User: The target is a DUF7344 domain-containing protein from Halomarina.

Target sequence: MTRPQPSAATVKSPTASHRAISLDDLFEVLSSEWRRRAVRALSTRSEATTAEEFVDTLHAEHGTTTDRSETRLAFHHNHLPRLAQYGIVEYDRETGLVGPGENLSEAASSLAAVAEDGSTPRVEH

Starting minibinder: PPPSMADKQMALMYLQLVEAGPKLSEEVAEGIRRLIRRYEHDRSRAARAFVRFLRSVLRDAEEKLAAQQ

Structure prediction before any mutation:
């Protein structure tokens, strides 16, 4: 579905607060390994996709012991809504599309390495 | 008691170390375990969420350390 196009550094509206996500919010959001994997994946692949395709890709990379259908249900009912609540993803349940939210960069930077040598990942803009 | 700001910042540092490069020090996993022990009996909502977060990060740390063996 249509999302606002931010100009430059200005972010419009999925949350009432345009502040950086708090440490307590990060601990809530990142308390699931699946949500950490989702944040990392979206930060490296910034295009919107269907939620089913997104989850299937994560499951293929990580989920050899977890049933795919259970993973899809957990994402639909828990993980994607939770990430959307904190503005980390945009998740449109009518279209089934998921893409980056305004707080994705900050959540992803909490996962990014402390700078070590020349192999530090680039921070996504 | 709710987790201190210093312990919250340390937990974020541990997350970043666990998510960083291929090598992880056993000292990081032990640091996470120490934080868990500090708060695991606290019934506050904040402490329980903090411990849940730390246990999830510890699981990833232990997997990475096992893969290094």
């Amino acid at each position: 579905m249509t999302r606002p196009q931010p100009s430059a550094a200005t972010v419009k509206s999925p949350t009432a607060s345009h502040r950086a996500i708090s440490l307590d919010d990060l601990f809530e959001v990142l308390s699931s390994e699946w949500r950490r994997r989702a944040v990392r994946a979206l930060s490296t692949r910034s295009e919107a996709t269907t939620a089913e395709e997104f989850v299937d890709t994560l499951h293929a990379e990580h989920g050899t012991t977890t049933d795919r259908s259970e993973t899809r249900l957990a994402f639909h009912h828990n993980h994607l809504p939770r990430l959307a609540q904190y503005g980390i993803v945009e998740y449109d349940r009518e279209t089934g599309l998921v893409g980056p939210g305004e707080n994705l960069s900050e959540a992803a930077s909490s996962l990014a390495a402390v700078a070590e040598d020349g192999s530090t990942p680039r921070v996504e803009h | 008691p709710p987790p201190s700001m210093a312990d919250k910042q340390m937990a974020l540092m541990y997350l970043q170390l666990v998510e960083a490069g291929p090598k992880l020090s056993e000292e990081v996993a032990e640091g996470i375990r120490r934080l868990i022990r500090r708060y695991e009996h606290d019934r506050s909502r904040a402490a329980r969420a903090f411990v849940r977060f730390l246990r999830s990060v510890l699981r990833d740390a232990e997997e990475k350390l096992a893969a290094q063996q």

Every structure and effect discussed here is a prediction, with no binding measurements behind it.

What does Q68M do to the binder in the first round?

Advisor: Predicted binding is improved. Position 68, near the end of helix 3, makes no lasting contact with the target as either glutamine or methionine, so the contacts do not explain the gain. The Q68M design becomes the parent.

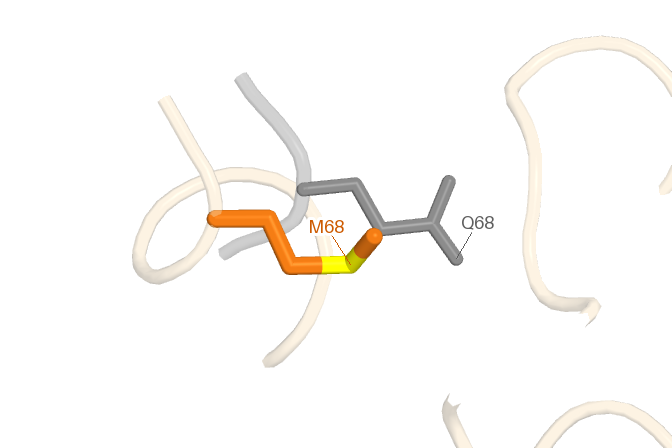
Q68M, with no target residue near enough to draw; close-ups show old side chains in gray, new ones in orange and target residues in blue. Throughout, dashed lines are the polar contacts of just the one model drawn; the text follows the consensus of the predictions, so the two can differ.

User: How does L12Q+Q16H+D60Y compare with that parent?

Advisor: Predicted affinity is much lower. In the parent, L12 and Q16 of helix 1 rest against the target's S110 and A113, respectively, while D60 of helix 3 forms a salt bridge with target R36. The variant cannot be placed reliably on the target, so it has no new contacts to interpret.

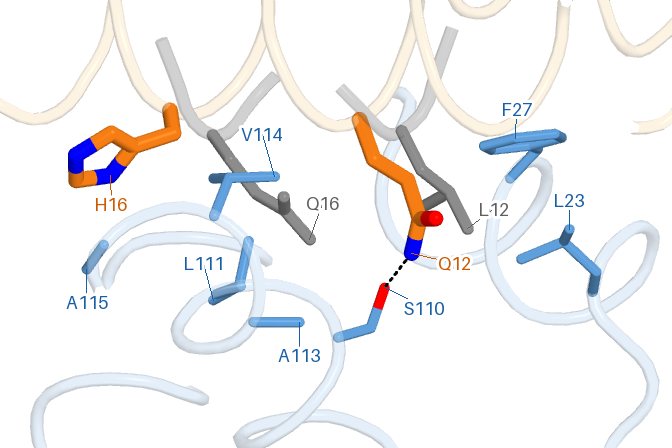
L12Q and Q16H near target L23, F27, S110, L111 and A113.

User: What about R45K+R52Y, both in helix 3?

Advisor: The calculation disfavors it. Binder R45 pairs with target E28, and lysine loses this salt bridge despite keeping the charge, perhaps because it is shorter. Y52 lies against target S31 as the arginine does. The lost bridge is a plausible cause, though the substitutions are not separated.

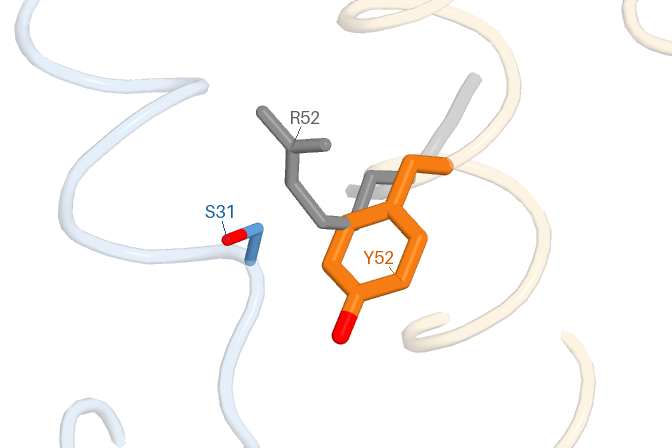
R52Y beside target S31.

User: And L12A+K64P?

Advisor: Predicted binding is greatly reduced. A12 gives up leucine's contact with target S110 and only grazes F27, although binder L15 gains a contact with target R36. Position 64 stays clear of the target, but proline tends to break helices. Lost packing, a distorted helix 3 or both could be responsible.

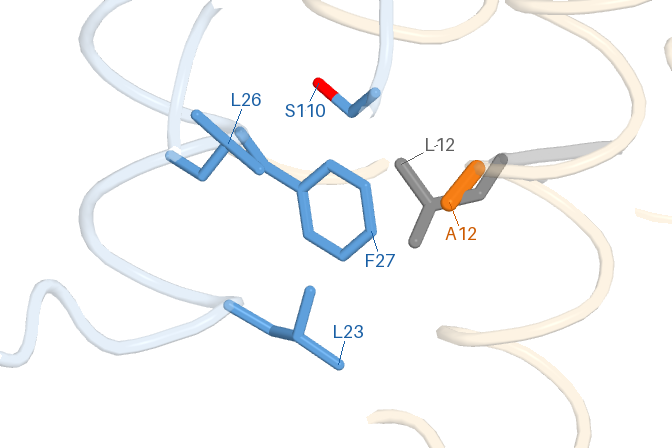
L12A among target L23, L26, F27 and S110.

User: What happens with K23D+R52L?

Advisor: Predicted affinity is lower. Binder position 23 is in a loop and engages the target in neither form. L52 only brushes target S31, where arginine packs against it. That may contribute, as may the charge reversal in the loop.

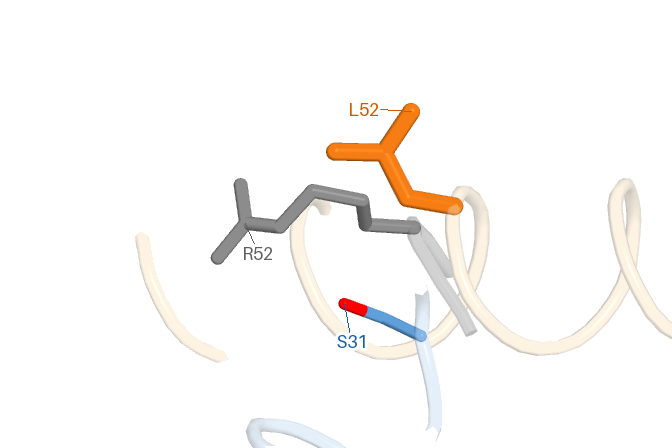
R52L next to target S31.

User: How does K8R fare?

Advisor: It is disfavored by the calculation. In helix 1, K8 lies across the target's L23 and F27 and forms a salt bridge with D24. Arginine keeps all of these, so the contacts leave the loss unexplained. Possibly its broad guanidinium group fits less well than lysine's slim tip.

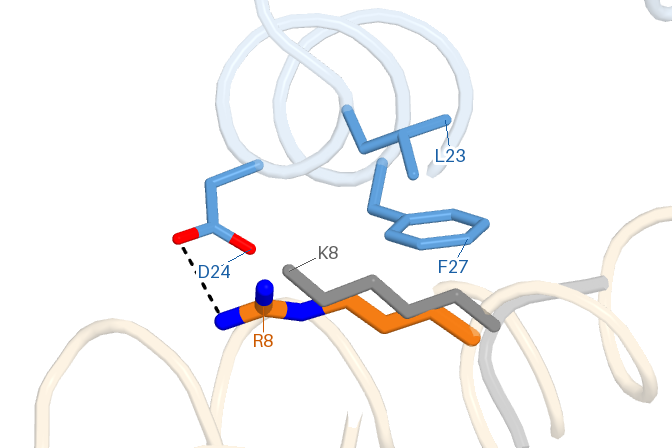
K8R with target L23, D24 and F27.

User: What does K8T+E19D do?

Advisor: It sharply reduces predicted binding. The short T8 still touches target F27 but loses L23 and the bridge to D24. D19, also in helix 1, retains glutamate's salt bridges to target R36 and R40. The binder shifts: L15 meets target R36, A11 leaves target F27, and S56 loses its backbone hydrogen bond to R36. Shortening either side chain might force that movement.

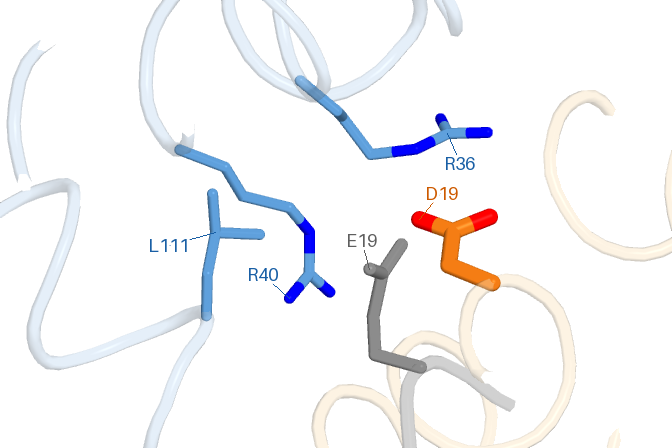
E19D near target R36, R40 and L111.

User: And L12F+L15V+E19D, all in helix 1?

Advisor: The calculation strongly disfavors this set. F12 spreads over the target's F27, L30, S110 and L111, while V15 trades target L111 for R36. D19 keeps its bridges but presses against the like-charged target E33. As the binder shifts, its K64 pairs with E33 and its S56 loses hydrogen bonding to R36. Broader contact at position 12 apparently cannot offset the other changes.

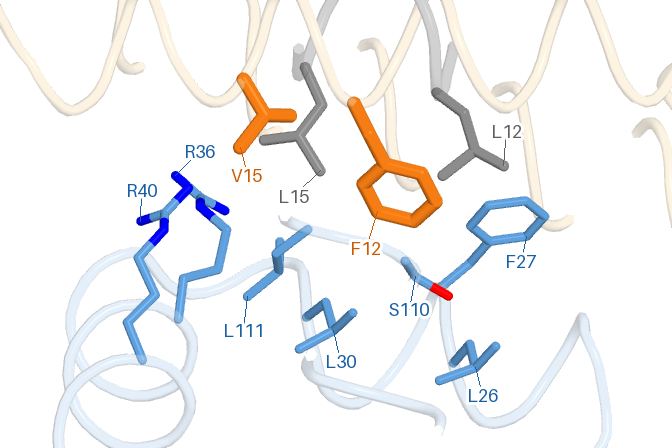
L12F and L15V with target F27, L30, R36, S110 and L111.

User: What comes of L17Q+R52K+F53Y?

Advisor: Predicted binding is reduced. Position 17 in helix 1 has no stable target contact before or after. K52 stays against target S31 but sits near the positive target R35. Y53 keeps phenylalanine's contacts with target F27, L30 and S31, while bringing a hydroxyl to a largely nonpolar patch. Either the repulsion or the hydroxyl could be costly.

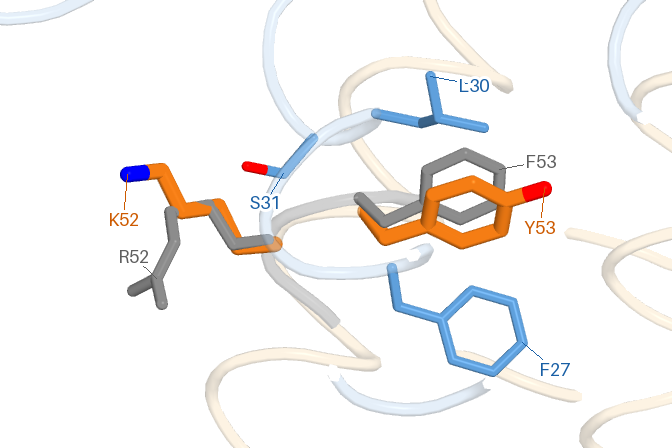
R52K and F53Y against target F27, L30 and S31.

User: How about R52T+F53Y+D60Y?

Advisor: Predicted affinity falls a long way. These helix 3 positions meet the target's F27, L30, S31 and R36 in the parent, but the variant has no dependable binding pose. Both designs containing D60Y share that result, which casts suspicion on the bulky ring without isolating it.

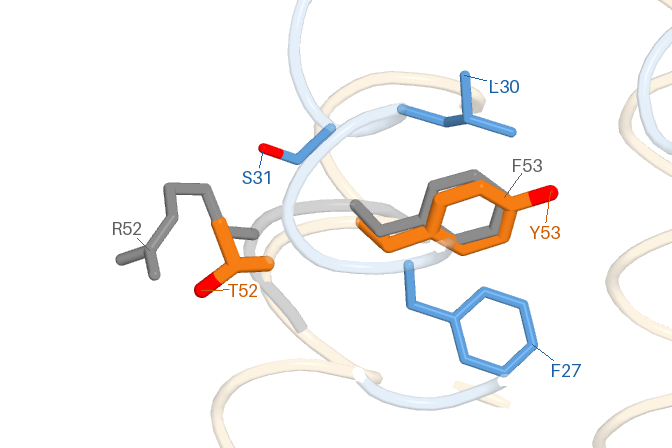
R52T and F53Y near target F27, L30 and S31.

User: What is the effect of L12Q+Q16L?

Advisor: Predicted binding is much reduced. The polar Q12 merely skims the target's L23, L26, F27 and S110, and L16 contacts target S110 and A112 in place of A113. The pose moves, and binder S56 loses its hydrogen bond to the backbone of target S31. Glutamine, alanine and phenylalanine at position 12 all appear in large losses, suggesting a need for leucine's size and nonpolar character, though none is tested alone.

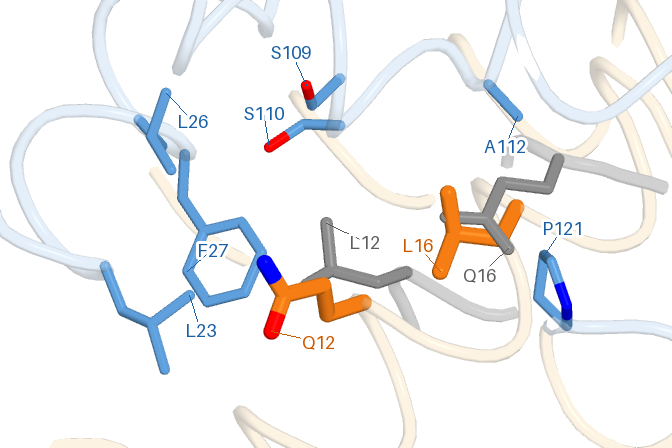
L12Q and Q16L with target L23, L26, F27, S110 and A112.

User: And A11V+R45Q?

Advisor: It is heavily disfavored by the calculation. V11 in helix 1 touches target F27 as alanine does, but its branched side chain may crowd the ring. Q45 loses the salt bridge to target E28, as lysine does. A new contact between binder M13 and target T120 does not rescue the design.

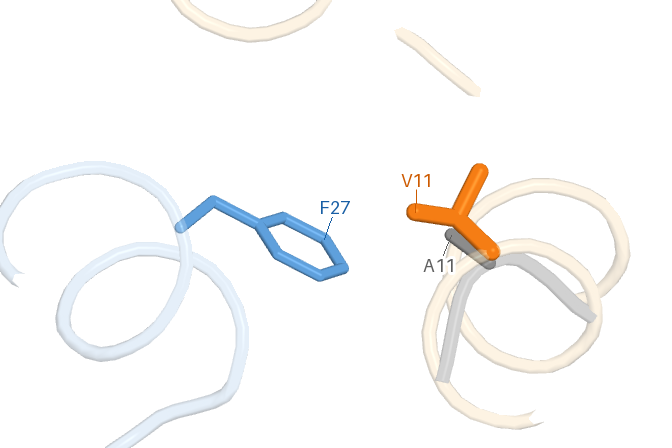
A11V against target F27.

User: What does F53L do alone?

Advisor: It lowers predicted affinity. Leucine reaches the same target residues, F27, L30 and S31, so the contact partners do not account for it. The larger, flat phenyl ring probably covers this patch better.

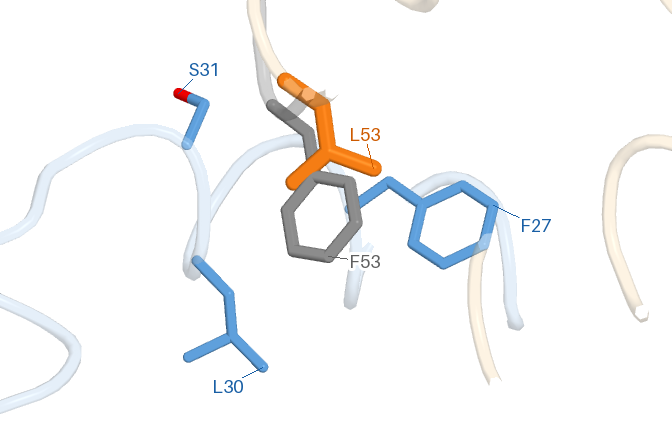
F53L with target F27, L30 and S31.

User: What about S44G+A46N+D60Q?

Advisor: The calculation favors it, and it replaces the Q68M design as parent. Loop position 44 remains out of contact. In helix 3, N46 touches and hydrogen-bonds to target D24, which alanine does not engage. D60 bridges to target R36 but lies near the negative E33, whereas the neutral Q60 hydrogen-bonds to both. Binder L15 also gains contact with R36, while S56 loses its backbone bond to it. The added bond to D24 and relief of repulsion are both plausible contributors.

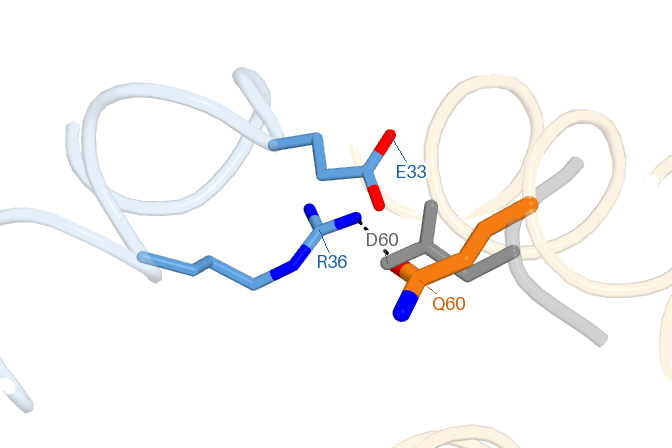
D60Q with target E33 and R36.

User: How does P22V+A61L compare with the new parent?

Advisor: Predicted binding is improved, and both substitutions are carried forward. Neither loop position 22 nor position 61 in helix 3 holds a target contact before or after, so the effect may be indirect, through the binder's fold. Binder E19 now also leans on target L111, S56 regains its backbone bond to target R36, and L15 leaves R36.

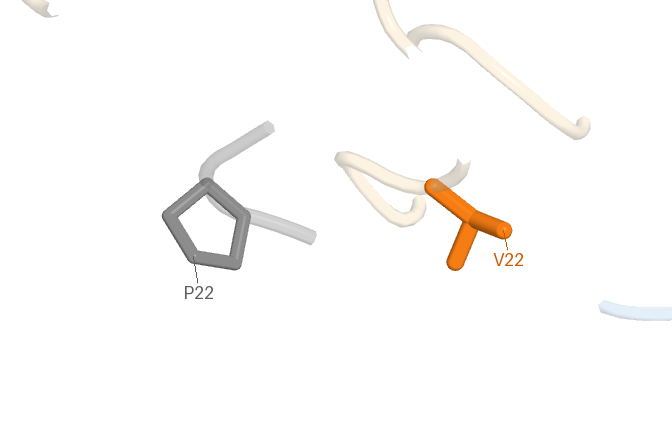
P22V, with the old binder overlaid on the new pose and no target residue near enough to draw.

User: And M5F+E19R+F53M?

Advisor: Predicted affinity is far lower, and the binder adopts a different pose. In helix 1, M5 only grazes target L23, whereas F5 meets target E94. R19 abandons target R36 and R40 for salt bridges with target E47 and E53. M53 leaves the F27 patch for the target's A48, L97, V98 and G99. Repulsion between R19 and the original arginine partners could help drive this move, though all three substitutions may matter.

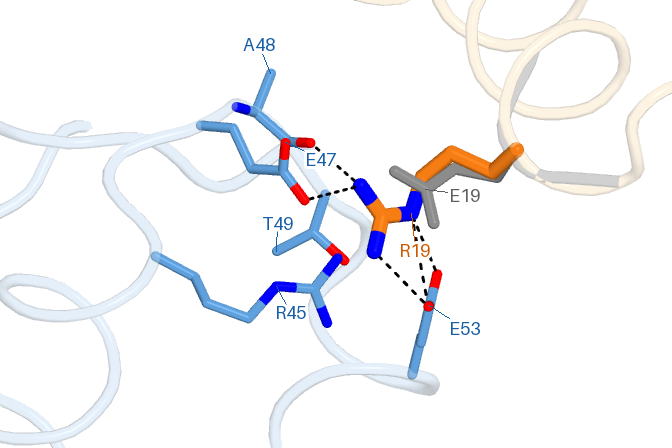
E19R with target R45, E47, A48, T49 and E53, the old binder overlaid on the new pose.

User: Which design is best overall?

Advisor: It is the one carrying P22V+S44G+A46N+D60Q+A61L+Q68M, with much higher predicted affinity than the start and a confidently modelled interface.

Final sequence: PPPSMADKQMALMYLQLVEAGVKLSEEVAEGIRRLIRRYEHDRGRNARAFVRFLRSVLRQLEEKLAAMQ

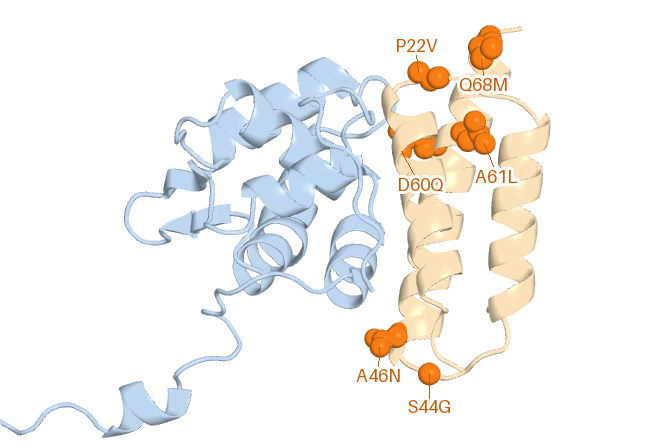
The final complex, with the target pale blue, the binder pale orange and side chains that differ from the start as orange spheres.

User: What does this target want from a binder?

Advisor: The predictions favor close nonpolar packing around the target's L23, F27, L30 and L111. The binder supplies this with a small A11, leucines at 12 and 15, and aromatic F50 and F53. In the final model, L12 rests on target L23 and F27.

Around that patch, they favor complementary polar groups. Binder K8 and N46 engage target D24, and E19 bridges to target R36 and R40. An arginine pairs with target E28: R45 in the earlier parent, R52 in the final model. Binder S56 hydrogen-bonds to target S31 and R36, Q16 bonds to the backbone of target S110, and a neutral Q60 bonds to R36 beside the negative E33.

The clearest substitutions to avoid are K8R and F53L, each disfavored alone. On evidence from combinations, the predictions also argue against replacing the binder's L12, R45 or R52, enlarging A11, shortening E19 or reversing its charge, and placing tyrosine at 60 or proline within helix 3.